The target is the chloroplastic 30S ribosomal protein 3 from Malpighiales, or possibly one domain of it.

Target sequence: MEKPRIVLKLIWMHKAIGVALDQVIPGFGTIPLSPYYFWPKEDAWEQLKMLLESKPWISRKQMHILLNQATDVINLWQESKSFSMRASGVWFFGLG

Starting nanobody, numbered sequentially along its chain: QVQLVESGGGLVQAGDSLRLSCAASGRNFGYYDMGWFRQAPGKERERVASIRRLGGSTDYADSVKGRFTISRDNAKRTLYLQMNTLKPEDTAVYYCAATEFDDTRYWGQGTQVTVSS

Co-folded model of the target and the binder:
């Protein structure tokens, strides 16, 4: 059975990082699986976890990988606030 | 896997302060929710404080609120518990704990804190 390809999509801003999940559709592009959740105003990591748990076709292994990726990018965003340089825009994360 | 080693316990007087440390080794300290637990003689192990892997969100047992502060330093792979205004009822073995997923919890070996009146 073919495993779905799911990627983390980001909006990197000065005062927030938005995280969302898209499903990759080969030959077409991506379709959204979630809205953006914005850290730190909301608990984006818990929102992603709840969303992933609600999708029975997503394996626990996939969920853990995606949640650890979310941890990595949110921490990177938090660490970047102590730098004078910041990037903004929409980014795709993961090797899906 | 993560290995946890507590330090900083000892014998102190009521009203004193003490700072516990928990050094983590192995993988990915930033992927773990962390906590301090304690077990007094004849009692079950209880949660003292916890800190989430993201955002520094913390939670405390009612008996220690306002007196204890949990913190973490991911760069040093270290969890801390600052214990102020210690009371004899805080006497216990204090354990560091880490959880990634799957409710599997990793434990240190514990450090004794004894508070005399």

All structures here, and all gains, losses and ties in binding, are computed rather than measured.

Problem: Binder substitution D102->Y in CDR3: keep or toss, binding-wise?

Solution: Toss; predicted binding is far worse than for the starting design, our reference. D102 forms a salt bridge with target R60, which a bulky, neutral tyrosine cannot do. The variant has no reliable docked structure.

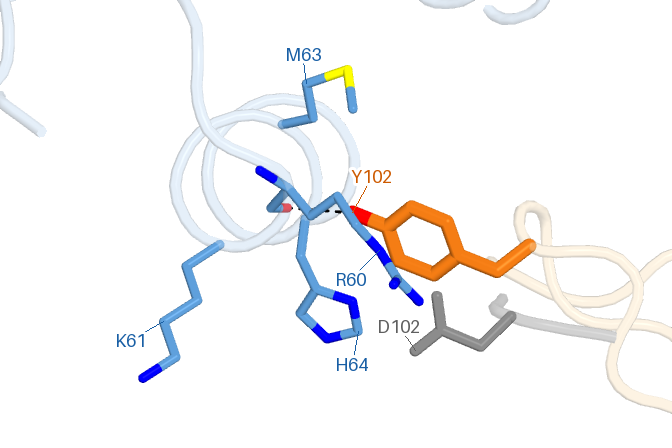
D102->Y beside target R60 and H64, with the old side chain gray, the new one orange and target residues blue. In every panel, a dashed line is a polar contact in that particular model; a bond that most other predictions lack is treated as absent in the text.

Problem: Does R52->K + L54->V, both in CDR2, impair binding?

Solution: No, predicted binding improves, and this design becomes the reference. R52 only grazes target D43, W45 and E46, while K52 makes no lasting contact. V54, like leucine, rests against target W39, W45, T71 and I74, so a smaller hydrophobic group seems sufficient there. Neither substitution can be credited alone.

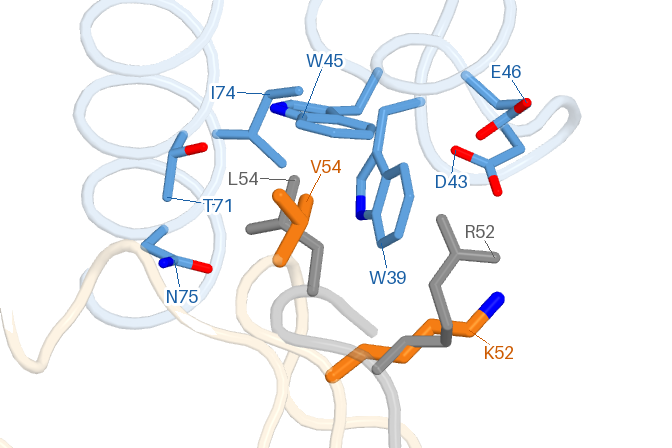
R52->K + L54->V with target W39, W45, T71 and I74.

Problem: What consequence does F101->H in CDR3 have for binding?

Solution: Predicted binding becomes weaker. F101 lies against target H64 and L67. Histidine keeps these, adds target W45, and hydrogen-bonds to target N68 and, through its backbone, K49; binder E100 also engages target H64. The added contacts do not explain the loss, but burying a polar ring may be costly.

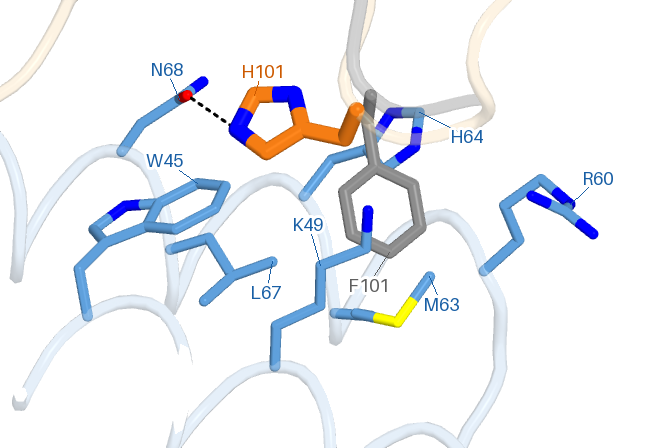
F101->H with target W45, K49, H64, L67 and N68.

Problem: Would you expect Y31->N in CDR1 + F101->Q to loosen the binder's hold?

Solution: Yes, the modelled hold loosens greatly. Y31 covers target N68, T71 and D72 and hydrogen-bonds to D72, whereas the short asparagine touches and bonds only to N68. Q101 retains phenylalanine's contacts, adding target W45 and a hydrogen bond to N68, and binder G55 gains a backbone bond to target Q78. These gains apparently cannot make up for both lost rings.

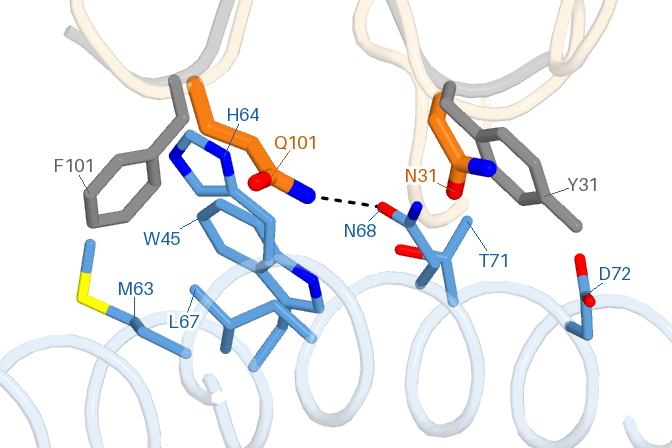
Y31->N + F101->Q with target W45, H64, L67, N68 and D72.

Problem: Is R53->Q in CDR2 harmful or helpful to the complex?

Solution: Harmful, by prediction. The backbone hydrogen bond to target N75 survives, but arginine's contact with target W45 disappears, although binder F101 now touches that ring. Arginine's long, positively charged side chain probably suits the tryptophan better.

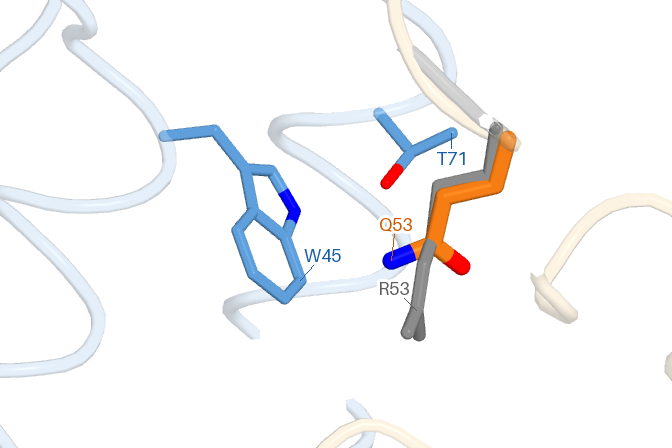
R53->Q with target W45 and T71.

Problem: How does G55->S in CDR2 + F101->H fare against the reference?

Solution: It fares far worse in the prediction, with no dependable placement on the target. The G55 backbone hydrogen-bonds to target N75. Since histidine alone does less damage, serine probably contributes, perhaps by disturbing a loop shape that glycine allows.

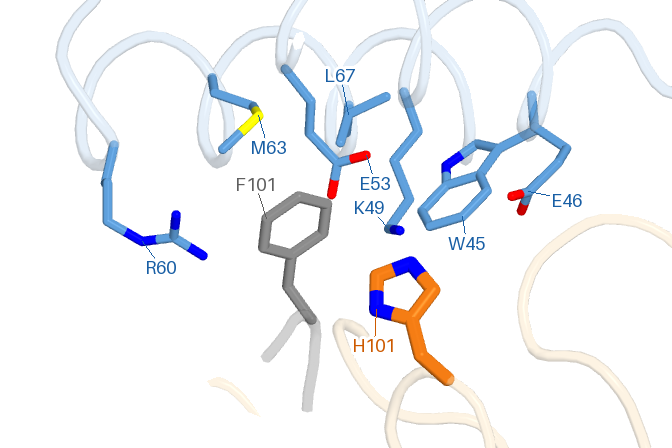
F101->H laid onto the reference pose, near target W45, K49 and L67.

Problem: R53->Y: keep or toss?

Solution: Toss; computed binding falls sharply. No trustworthy complex emerges, so we cannot tell what becomes of the contacts with target W45 and N75. A rigid, neutral ring seems a poor stand-in for flexible, charged arginine.

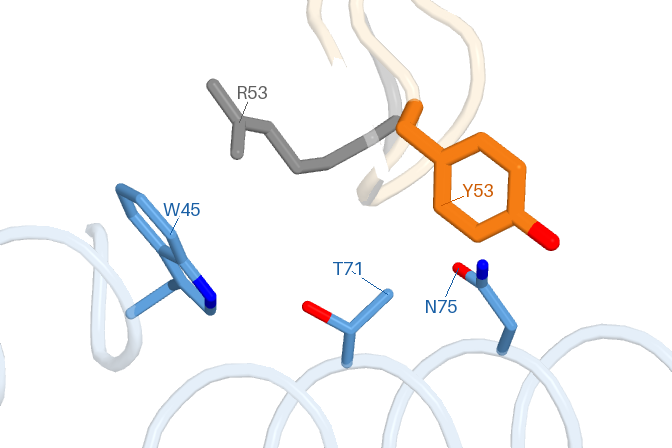
R53->Y with target W45, T71 and N75.

Problem: Does Y31->R + F101->M impair binding?

Solution: Yes, predicted binding is impaired. R31 touches target N68 and forms a salt bridge with D72, but gives up tyrosine's contact with T71. M101 spreads across target W45, H64, L67 and N68. Elsewhere, binder R53 leaves target W45 and binder D102 loses its bridge to target R60, which may offset the new charge pair.

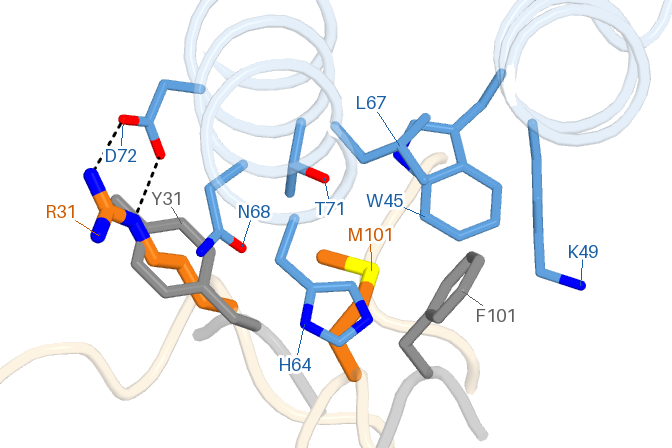
Y31->R + F101->M with target W45, H64, L67, N68 and D72.

Problem: What consequence does Y31->T + F101->E have?

Solution: Predicted binding becomes much weaker, and the docking is uncertain. Threonine is probably too short to replace tyrosine's bond to target D72, while glutamate brings charge to a site beside hydrophobic target L67. Either could be responsible.

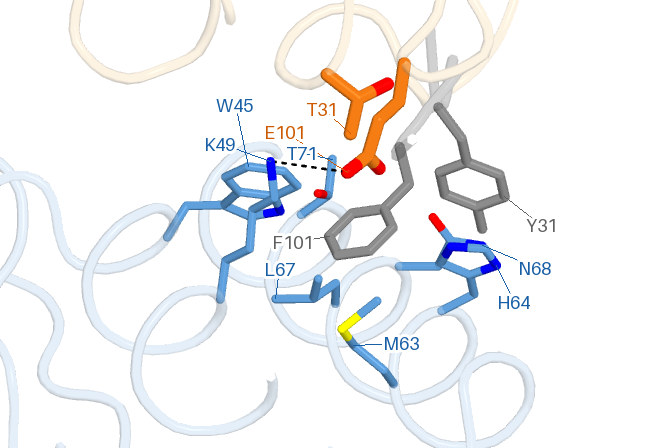
Y31->T + F101->E with target H64, L67, N68 and T71.

Problem: Would you expect V54->P + F101->R to loosen the hold?

Solution: Yes, greatly, in a model that finds no convincing binding position. Proline may distort CDR2 where valine meets target W39, W45, T71 and I74, and arginine puts a charge where phenylalanine meets target H64 and L67.

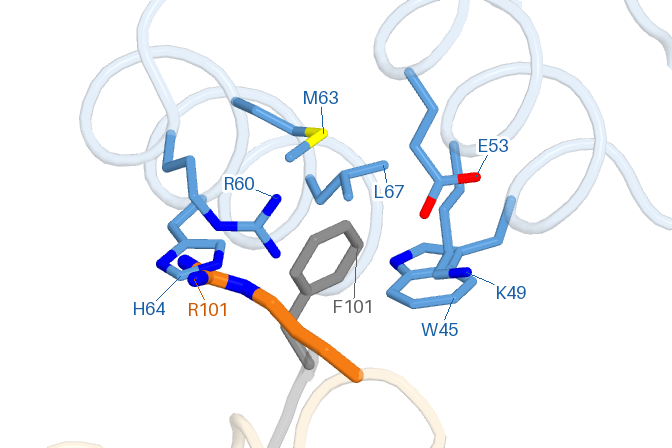
F101->R laid onto the reference pose, near target W45, H64 and L67.

Problem: Is R53->L + D102->Q harmful or helpful?

Solution: Very harmful, according to the prediction, which yields no reliable complex. The pair removes both the positive charge beside target W45 and the negative charge facing target R60; their separate costs are unknown.

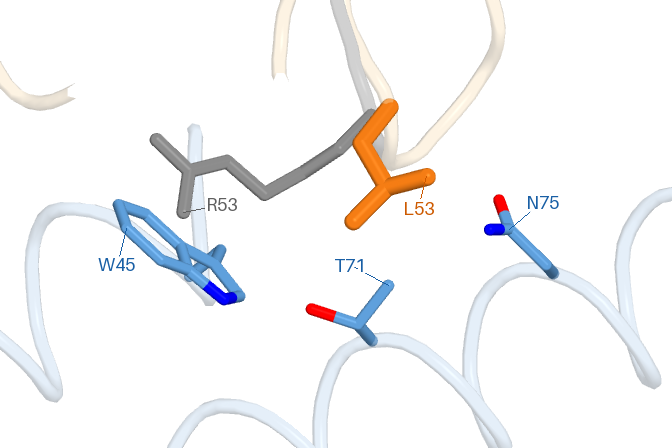
R53->L laid onto the reference pose, near target W45, T71 and N75.

Problem: How does G30->S in CDR1 + F101->L compare with the reference?

Solution: It fares better in the prediction and becomes the reference. G30 brushes target T71, and serine also brushes D72. L101 keeps target H64 and L67 and adds W45, plausibly a good nonpolar fit, though serine may share the credit. The gain comes despite binder D102 losing its salt bridge to target R60.

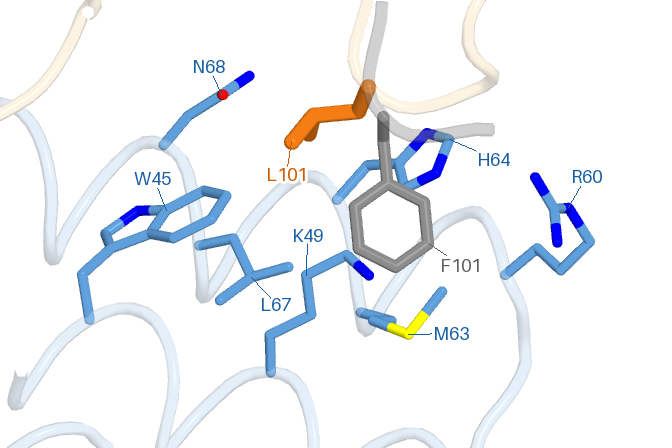
F101->L with target W45, H64 and L67.

Problem: Y31->L + G55->N: keep or toss?

Solution: Toss; predicted binding is far worse, with no settled pose. Leucine lacks the hydroxyl that tyrosine offers target D72, and asparagine may reshape the backbone that bonds to target N75.

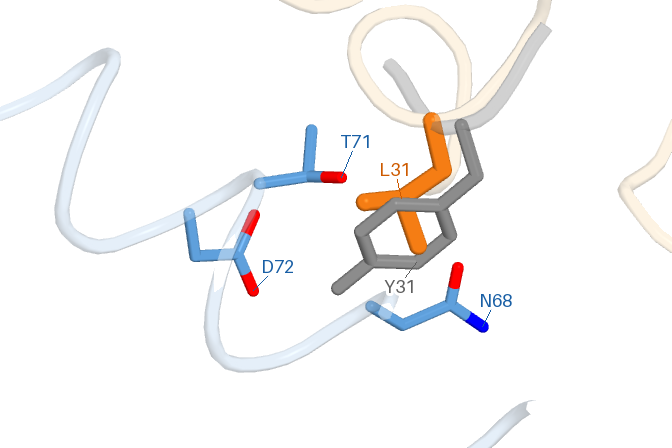
Y31->L with target N68, T71 and D72.

Problem: Does Y31->Q + G55->T impair binding?

Solution: Yes, severely by computation, and the binder's placement is unclear. Glutamine can hydrogen-bond but lacks tyrosine's broad face for target N68, T71 and D72. Branched threonine may strain the loop near target N75.

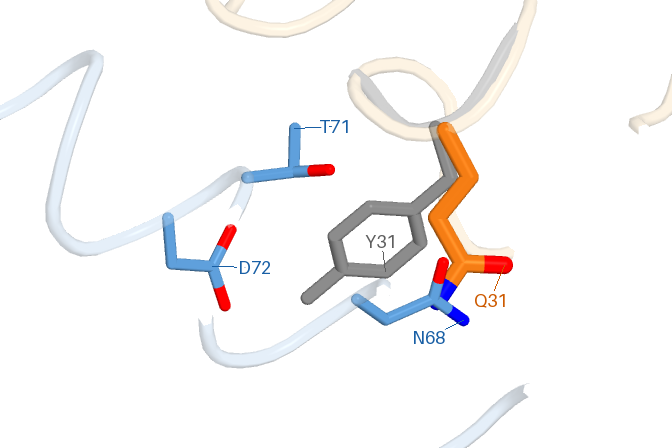
Y31->Q laid onto the reference pose, near target N68, T71 and D72.

Problem: What consequence does S57->N in CDR2 have?

Solution: Essentially none; predicted binding is about the same, so the reference stays. Serine has no persistent target contact and asparagine merely skims target W39, suggesting a peripheral position.

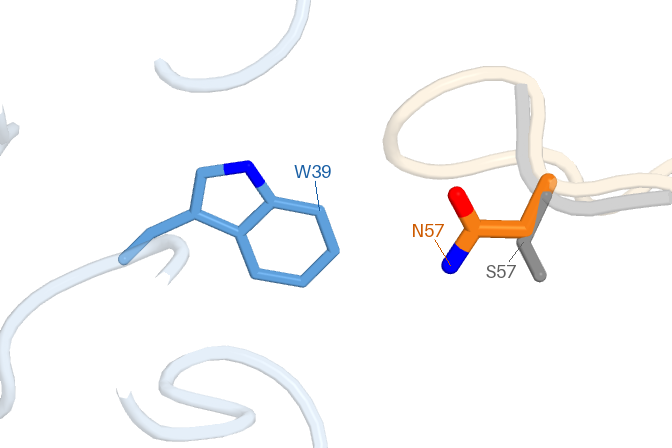
S57->N with target W39.

Problem: Would you expect E100->D in CDR3 to loosen the hold?

Solution: No, the modelled hold tightens, giving a new reference. Neither acid steadily touches the target, but binder D102 regains its salt bridge to target R60 and adds a hydrogen bond to H64. The shorter side chain may act indirectly, by positioning the loop.

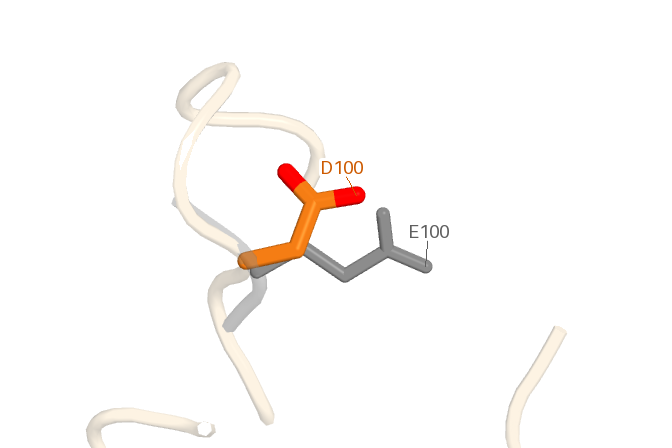
E100->D, with no target residue close enough to be drawn.

Problem: Is S57->N harmful or helpful now that the binder carries D100?

Solution: Neither; it is predicted to be roughly neutral and is not retained. Asparagine again adds only a glancing contact with target W39, apparently too little to matter.

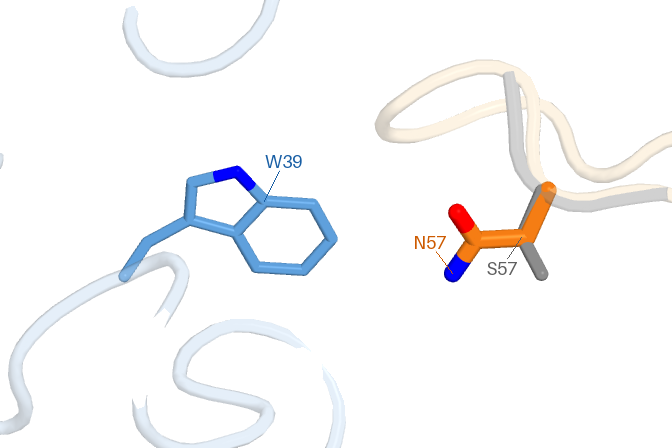
S57->N with target W39.

Problem: How does Y31->Q + D102->V fare against the reference?

Solution: Predicted binding is far worse. Q31 still touches target N68 and hydrogen-bonds to D72, but no longer lies against T71 and D72 as tyrosine does. V102 scarcely reaches target R60 and H64, forfeiting both the salt bridge and the hydrogen bond. Both losses may contribute.

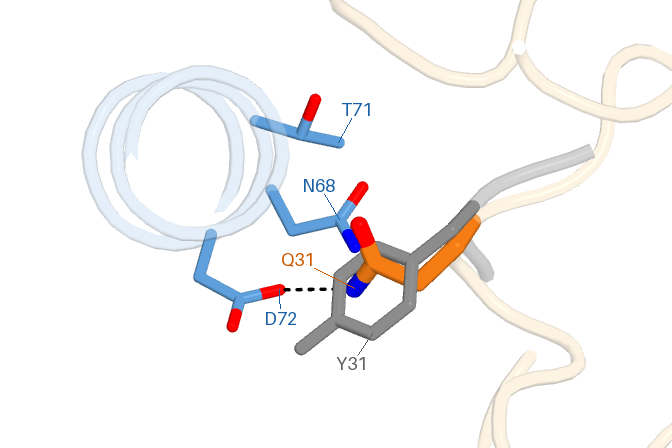
Y31->Q with target N68, T71 and D72.

The best design overall carries G30->S + R52->K + L54->V + E100->D + F101->L. It has a confidently modelled interface and is predicted to bind far better than the start.

Final sequence: QVQLVESGGGLVQAGDSLRLSCAASGRNFSYYDMGWFRQAPGKERERVASIKRVGGSTDYADSVKGRFTISRDNAKRTLYLQMNTLKPEDTAVYYCAATDLDDTRYWGQGTQVTVSS

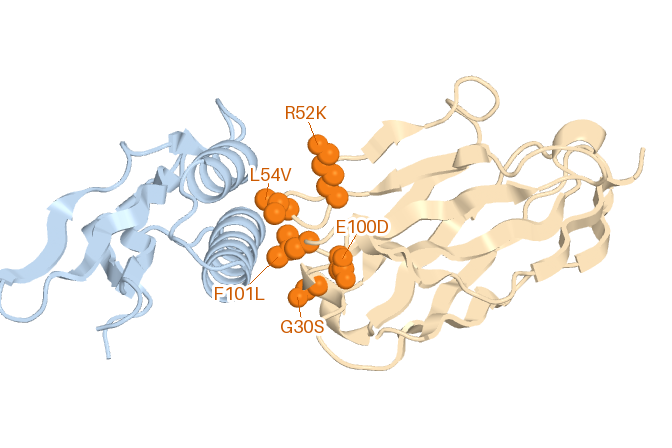
The final complex, with the target pale blue, the binder pale orange and side chains that differ from the start as orange spheres.

The predictions favor modest hydrophobic side chains on the surfaces around target W45: binder V54 against target W39, W45, T71 and I74, and binder L101 against target W45, H64 and L67. Beside them, they favor arginine at binder 53, lying on target W45 and T71, with the backbones of binder R53 and G55 bonding to target N75. Binder Y31 supplies a broad ring for target N68, T71 and D72, plus a hydrogen bond to D72. Binder D102 supplies an acid for target R60 and H64, seemingly helped by aspartate at binder 100.

They disfavor polar or charged residues at binder 101, even those that add hydrogen bonds, and the replacements tried for binder R53 and D102. Designs that replace binder Y31 or G55, or put proline at binder 54, also fare worse, although each carries a second substitution that may share the blame.